The site on this Sphingobium protein, a member of the nuclear transport factor 2 family, poses a mixed chemical problem. Aromatic and aliphatic side chains lie among lysines, arginines and acids, so a binder must cover greasy surface while accommodating the charges around it. No experimental measurements are involved: all structures and binding effects here are computational predictions.

The target sequence is MSAEDRLAIQELAYQYAHYIDSFDPDNWAQIFTPDAILDETAFFPDALFIGRGAIRAYGEKISRNVDQLVHLITNHIISDLTPGTARGTAVAIVQTMRKTGEHLRFYVKYEDEYVKVGDRWLIAKKLLRASLPPEKVTAA

The starting design, an 86-residue minibinder, is MKRRKKPNTSDALDYLQRVLREMDLDPAFRAFLEKLQGDLMMMDVDEPAEKAERRIERKYREFRRKYPGEDNDEIMERLRRILFEN

The binder's first helix lies against target E102 and K136. Its second helix ends in M41 and M42, which rest on the target's hydrophobic side chains, and the following loop runs past target K61, R64, N65 and R98. Each step makes substitutions in the running best, initially the starting design, and is compared with it.

The first step is D to L at position 44, where the loop aspartate lies against target K61 and forms a salt bridge with target R64. This substitution is predicted to be strongly unfavorable for binding and is dropped. Leucine still reaches K61, but the salt bridge goes, as does the backbone hydrogen bond from binder M42 to K61. A purely hydrophobic group probably suits this polar patch poorly.

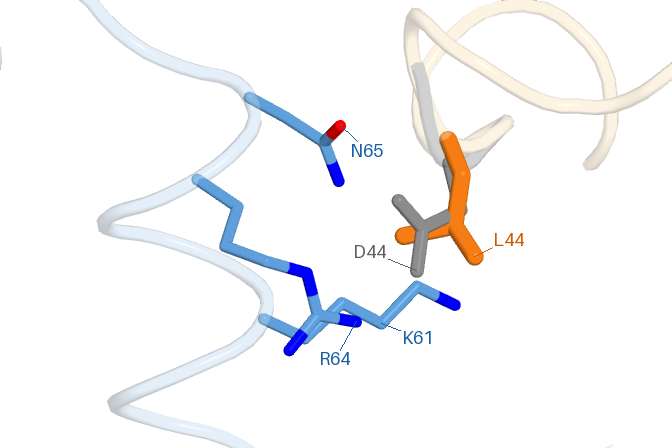
D to L at position 44 beside target K61, R64 and N65, with the old side chain gray, the new one orange and target residues blue. Throughout, dashed lines are the polar contacts of just the one model drawn; a bond that most other predictions lack is treated as absent in the text.

Next come Q to R at position 17 and M to F at position 42. The glutamine grazes target E135 and K136, while the methionine sits on target F44 and Y58 and hydrogen-bonds through its backbone to K61. After these substitutions, the binder is predicted to bind more loosely, so neither is kept. The phenylalanine reaches further, to target A47 and F49, but the arginine brings positive charge near K136, and binder D39 now lies near target D46. Repulsion may outweigh the added packing, though the two substitutions cannot be judged separately.

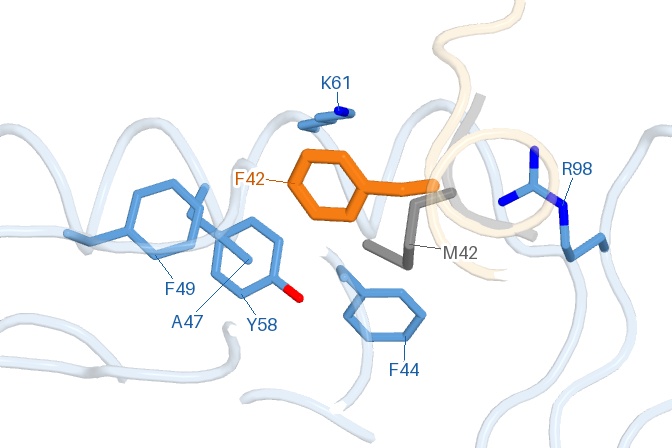
M to F at position 42, with target F44, A47, F49, Y58 and K61.

Step three pairs L to H at position 13, which packs against target E102 and K136, with D to W at position 44, the partner of target K61 and R64. In this mutant, predicted binding is greatly diminished, and it is discarded. The complex has no reliable pose from which to read contacts. Losing a hydrophobic contact in the first helix or putting a bulky ring in the loop could each be responsible.

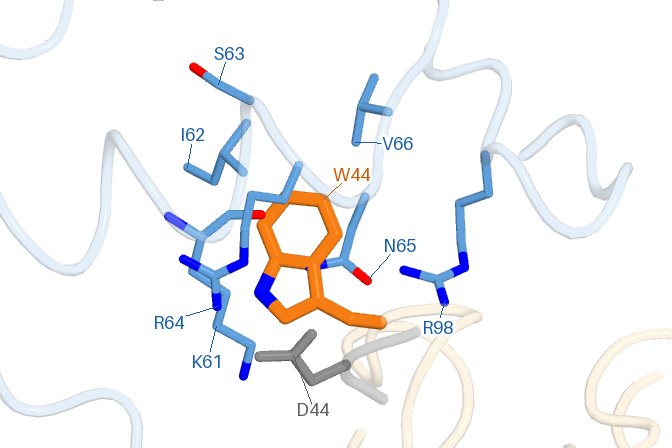
D to W at position 44, laid onto the earlier design's pose, near target K61, R64 and N65.

Step four combines D to P at position 44 with V to I at position 45. Beside the aspartate's contacts with target K61 and R64, the valine rests on target N65 and makes a backbone hydrogen bond to it. The sequence containing both is expected to bind far more loosely and is set aside. Again the placement is uncertain. Proline removes a charge and restricts the backbone, while isoleucine adds bulk, and either might unseat the loop.

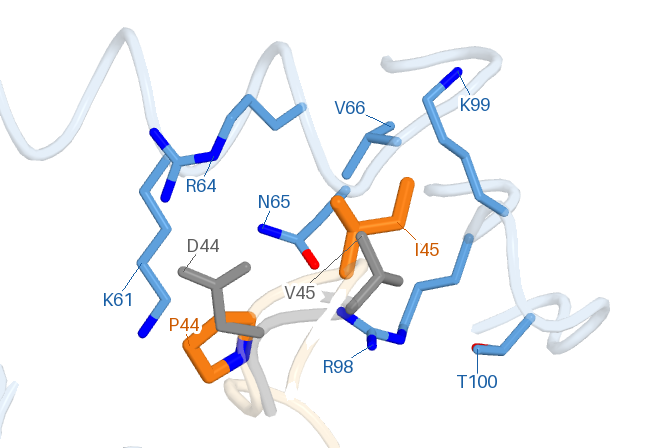
D to P at position 44 and V to I at position 45, laid onto the earlier design's pose, near target K61, R64, N65 and T100.

L to F at position 40 alters a second-helix residue that only brushes target R98. The substitution is predicted to be neutral for binding and is not adopted. The ring makes the same marginal contact, so its extra surface apparently finds nothing to cover.

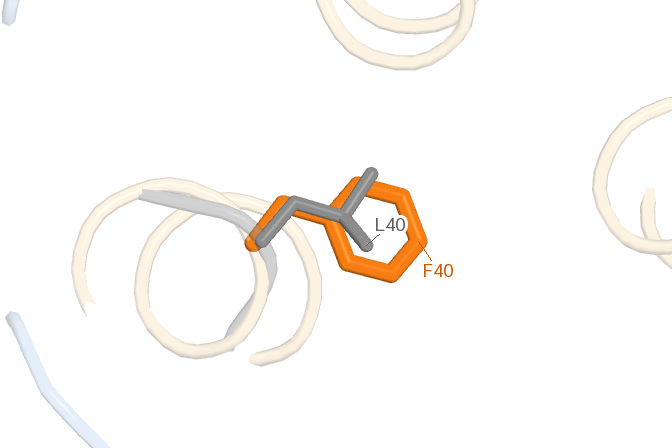
L to F at position 40, with no target residue close enough to draw.

The sixth step is M to A at position 43, a loop residue that hydrogen-bonds to target R98 through its backbone. After this substitution, the binder is predicted to bind tighter, and it becomes the running best. Alanine keeps that bond. Binder V45 gains packing on target T100, and binder T9 trades its hydrogen bond to target E102 for packing, while binder D44 and D46 lose their salt bridges to target R64. Removing the long side chain may let the loop settle differently, and those salt bridges are evidently dispensable in this arrangement.

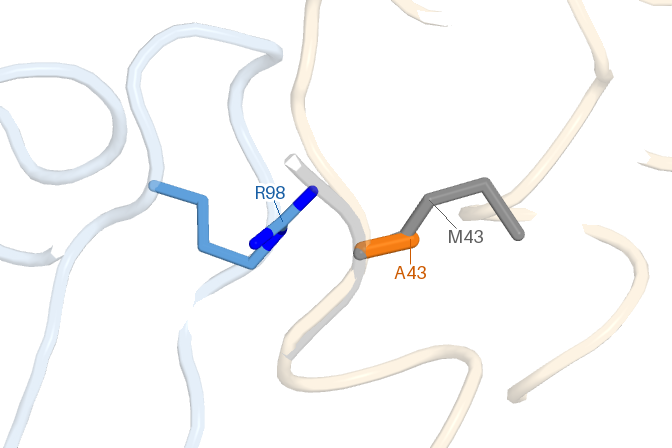
M to A at position 43, beside target R98.

D to E at position 14 lengthens an acid that both packs against target K136 and forms a salt bridge with it. The mutant's computed binding is sharply diminished, and the aspartate stays. Glutamate keeps the salt bridge, but both it and binder L13 lose their packing on K136. New contacts elsewhere, binder Q37 on target P134 and binder D44 with target R64, do not compensate. The shorter acid probably holds the helix snugly against the lysine.

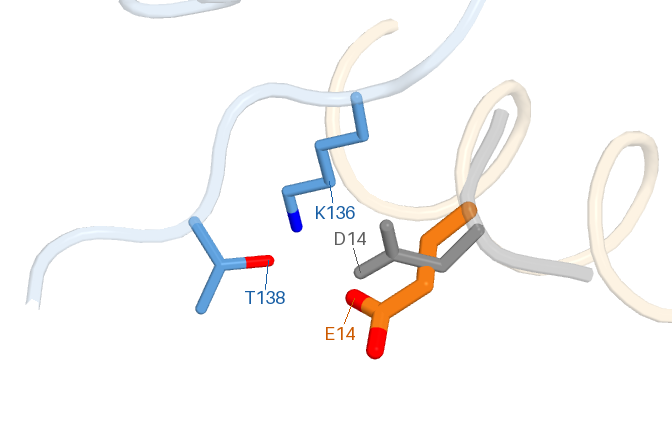
D to E at position 14, with target K136 and T138.

Step eight joins V to P at position 45 with R to E at position 78. The valine touches target N65 and T100, while the arginine, in the fourth helix, has no persistent target contact. The sequence containing them is predicted to bind more loosely and is not kept. Proline retains the packing but, having no amide hydrogen, loses the backbone bond to N65. That is a plausible cause, although the distant charge reversal may contribute.

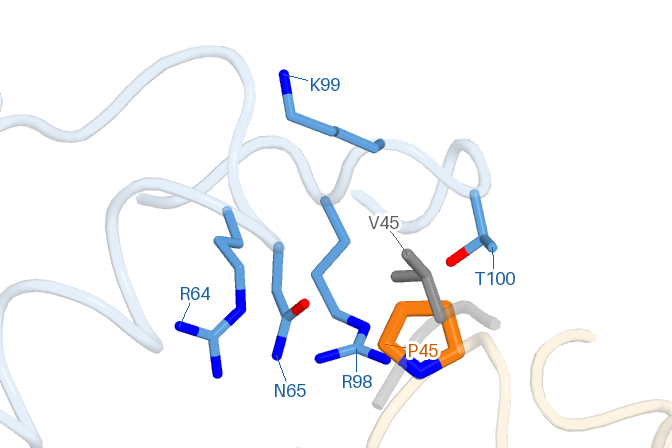
V to P at position 45, with target R64, N65, R98, K99 and T100.

Next are L to A at position 40, at the fringe of target R98, and M to I at position 41, which lies on target L104, F106 and P134 and bonds to R98 through its backbone. The pair is computed to be highly unfavorable for binding and is rejected. Isoleucine keeps the backbone bond but exchanges P134 for target F44. The first helix also loses contacts, from binder S10 to target E102 and from binder L13 and Q17 to target K136, though L13 gains target L104. A branched residue may shift the binder's seating, or the smaller residue at 40 may loosen its fold.

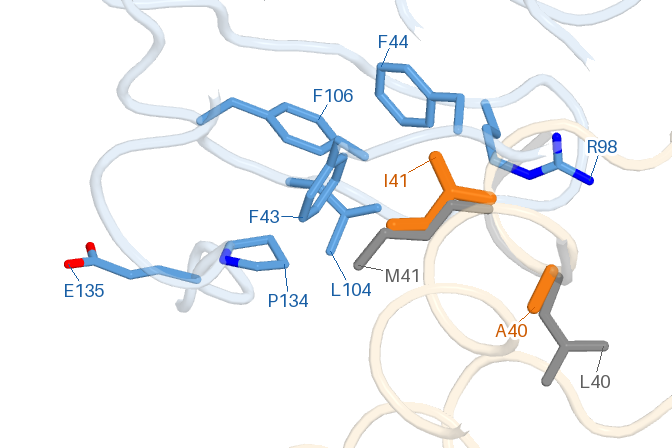
M to I at position 41 and L to A at position 40, with target F44, R98, L104, F106 and P134.

Step ten makes L to V at position 36, in the second helix, and D to E at position 73, in the fourth. Neither original residue has a lasting contact with the target. After these substitutions, the binder is expected to bind tighter, and both enter the running best. The new residues also lack steady contacts, so the interface does not explain the gain. An effect on the binder's own helices is possible, but neither substitution can be credited alone.

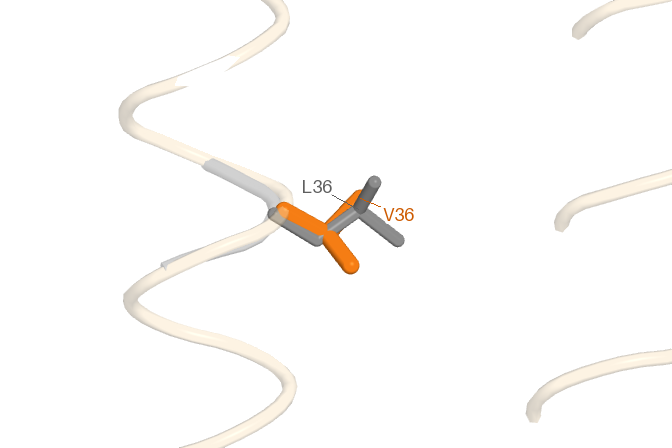
L to V at position 36, with no target residue within drawing range.

P to V at position 7 and D to A at position 71 alter loop residues that do not steadily touch the target. Predicted binding is preserved in this mutant, and the running best stands. Both replacements likewise stay clear of the interface, which probably explains the indifference.

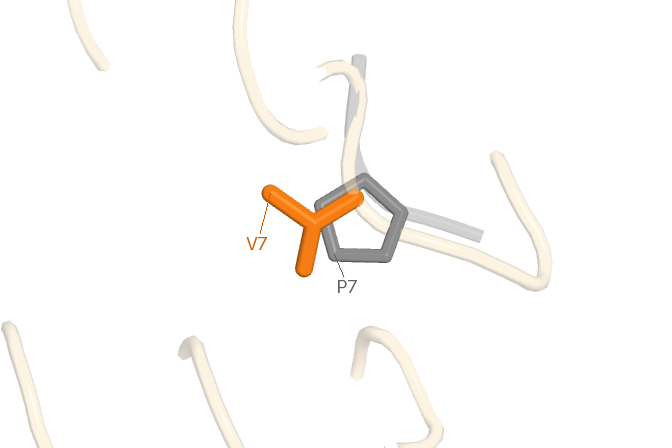
P to V at position 7, with no target residue near enough to show.

Step twelve combines K to E at position 35, which leans on target P45, with V to L at position 45, on target N65 and T100. The sequence containing these is modelled as binding much more loosely and is dropped. The glutamate leaves P45, and the leucine spreads across target K61, I62, N65 and R98 without the backbone bond to N65. Hydrogen bonds also vanish from binder S10 to target K136, binder A43 to R98, and binder D44 to N65, which it engages in the running best. The larger side chain may displace the loop, though the charge reversal could share the blame.

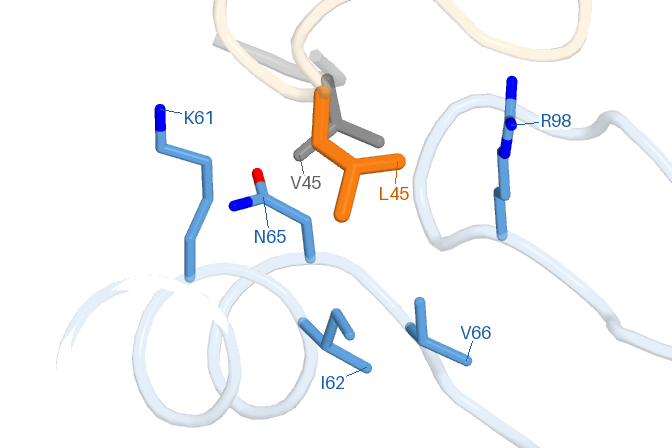
V to L at position 45, with the old binder laid onto the new pose, among target K61, I62, N65 and R98.

V to Q at position 45 puts a polar residue in place of the valine on target N65 and T100. This is predicted to be unfavorable for binding, and valine is retained. Glutamine keeps the backbone bond to N65, adds a hydrogen bond to the backbone of target R64 and leans on target K99. However, the packing on N65 and T100 is lost, along with binder D44's bond to N65. Compact nonpolar contact seems worth more here than a new polar one.

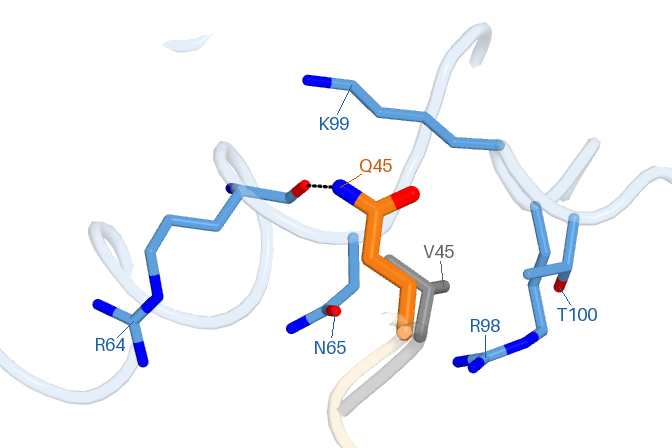
V to Q at position 45, with target R64, N65, K99 and T100.

N to D at position 72 adds a charge to a loop residue with no regular target partner. After this substitution, the binder is predicted to bind as before, and the change is not carried forward. The aspartate finds no partner either, so its charge presumably matters little.

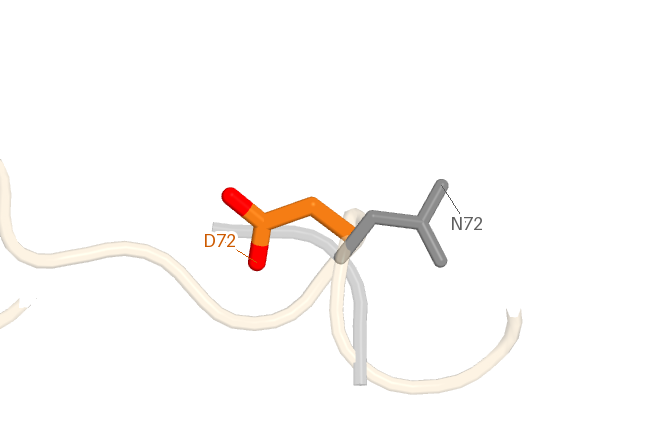
N to D at position 72, with no target residue close enough to draw.

Step fifteen makes K to G at position 35, which contacts target P45, and A to G at position 43, whose backbone bonds to target R98. The mutant's binding is expected to be preserved, leaving the running best unchanged. G35 only skims P45, while G43 keeps its bond. This suggests that the lysine's packing contributes little and that position 43 works through its main chain.

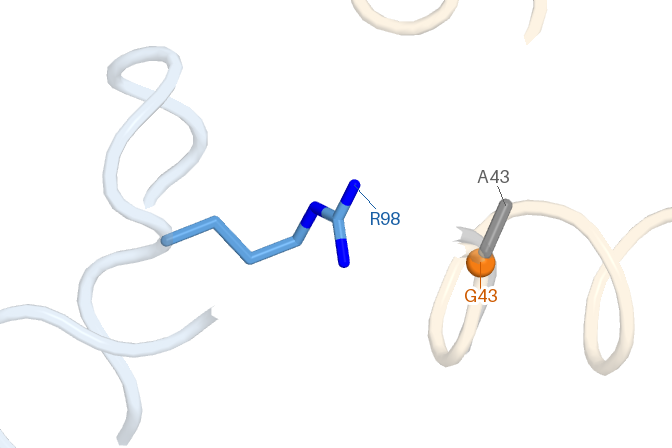
A to G at position 43, beside target R98.

K to E at position 5 reverses a charge near the binder's N-terminus, where the lysine makes no sustained target contact. The sequence containing it is predicted to bind with about the same tightness and is not adopted. The glutamate is equally unengaged, so the target probably senses little of the change.

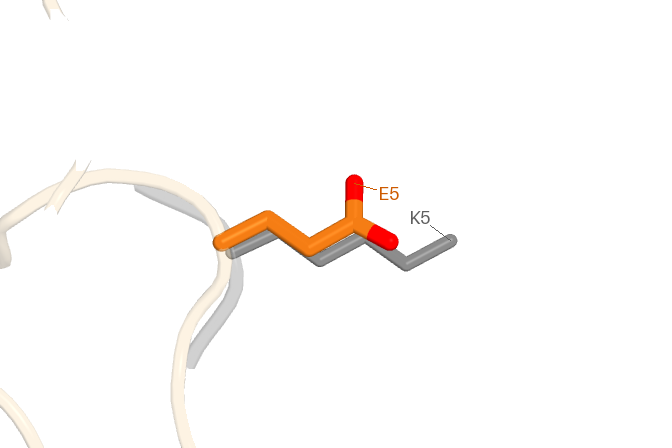
K to E at position 5, with no target residue near enough to show.

A to G at position 12 removes a first-helix methyl group that has no steady contact with the target. It is computed to be neutral for binding, and alanine stays. Glycine makes no lasting contact either, and the helix apparently tolerates its flexibility.

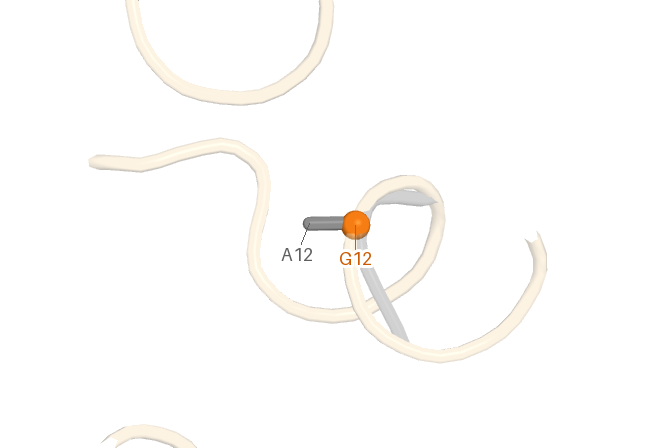
A to G at position 12, with no target residue within drawing range.

G to W at position 38 replaces a second-helix glycine that lightly touches target F43, F44 and P45. After this substitution, the binder is expected to bind far more loosely, so the change is discarded. Tryptophan packs against target F43, F106 and P134, and binder Q37 also reaches P134. These contacts look attractive, but the ring may obstruct the close approach that glycine allows.

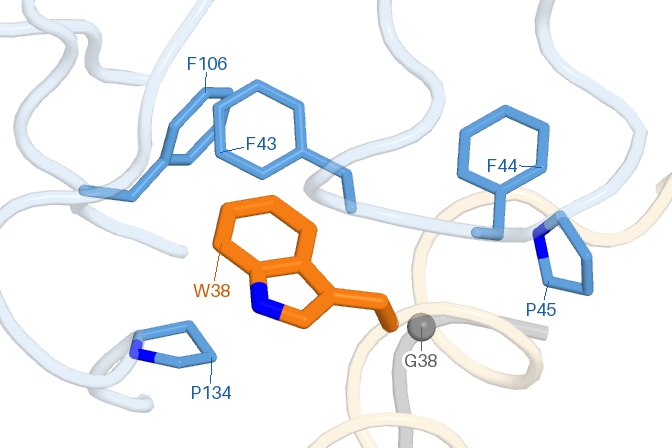
G to W at position 38, with target F43, F44, P45, F106 and P134.

The best design overall is the one from step ten, carrying M to A at position 43, L to V at position 36 and D to E at position 73. It is predicted to bind much better than the starting design, with a confidently modelled interface.

Its sequence is MKRRKKPNTSDALDYLQRVLREMDLDPAFRAFLEKVQGDLMMADVDEPAEKAERRIERKYREFRRKYPGEDNEEIMERLRRILFEN

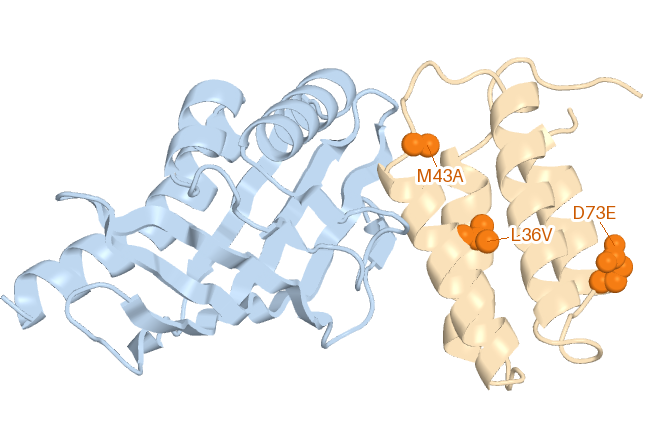
The whole final complex, with the target pale blue, the binder pale orange and side chains that differ from the start as orange spheres.

For this target, the predictions favor close fit over added bulk. Binder M41 and M42 supply flexible hydrophobic side chains, the former on target L104, F106 and P134 and the latter on target F44 and Y58, although neither was varied alone. Backbone hydrogen bonds run from binder 41 and 43 to target R98, from 42 to target K61, and from 45 to target N65. The favored residues around them are glycine at 38, a small one at 43, aspartate at 44 and valine at 45. In the first helix, binder T9 and S10 meet target E102, while S10, L13, D14 and Q17 gather around target K136, with the shorter acid preferred at 14.

The predictions argue against a large ring at 38, a hydrophobic replacement at 44 and a longer side chain at 45. On less direct evidence, they also discourage proline in that loop and positive charge beside target K136. Changes away from the interface are mostly predicted to be neutral, though one such pair helps, and extra contacts are a poor guide to improvement when existing ones are disturbed.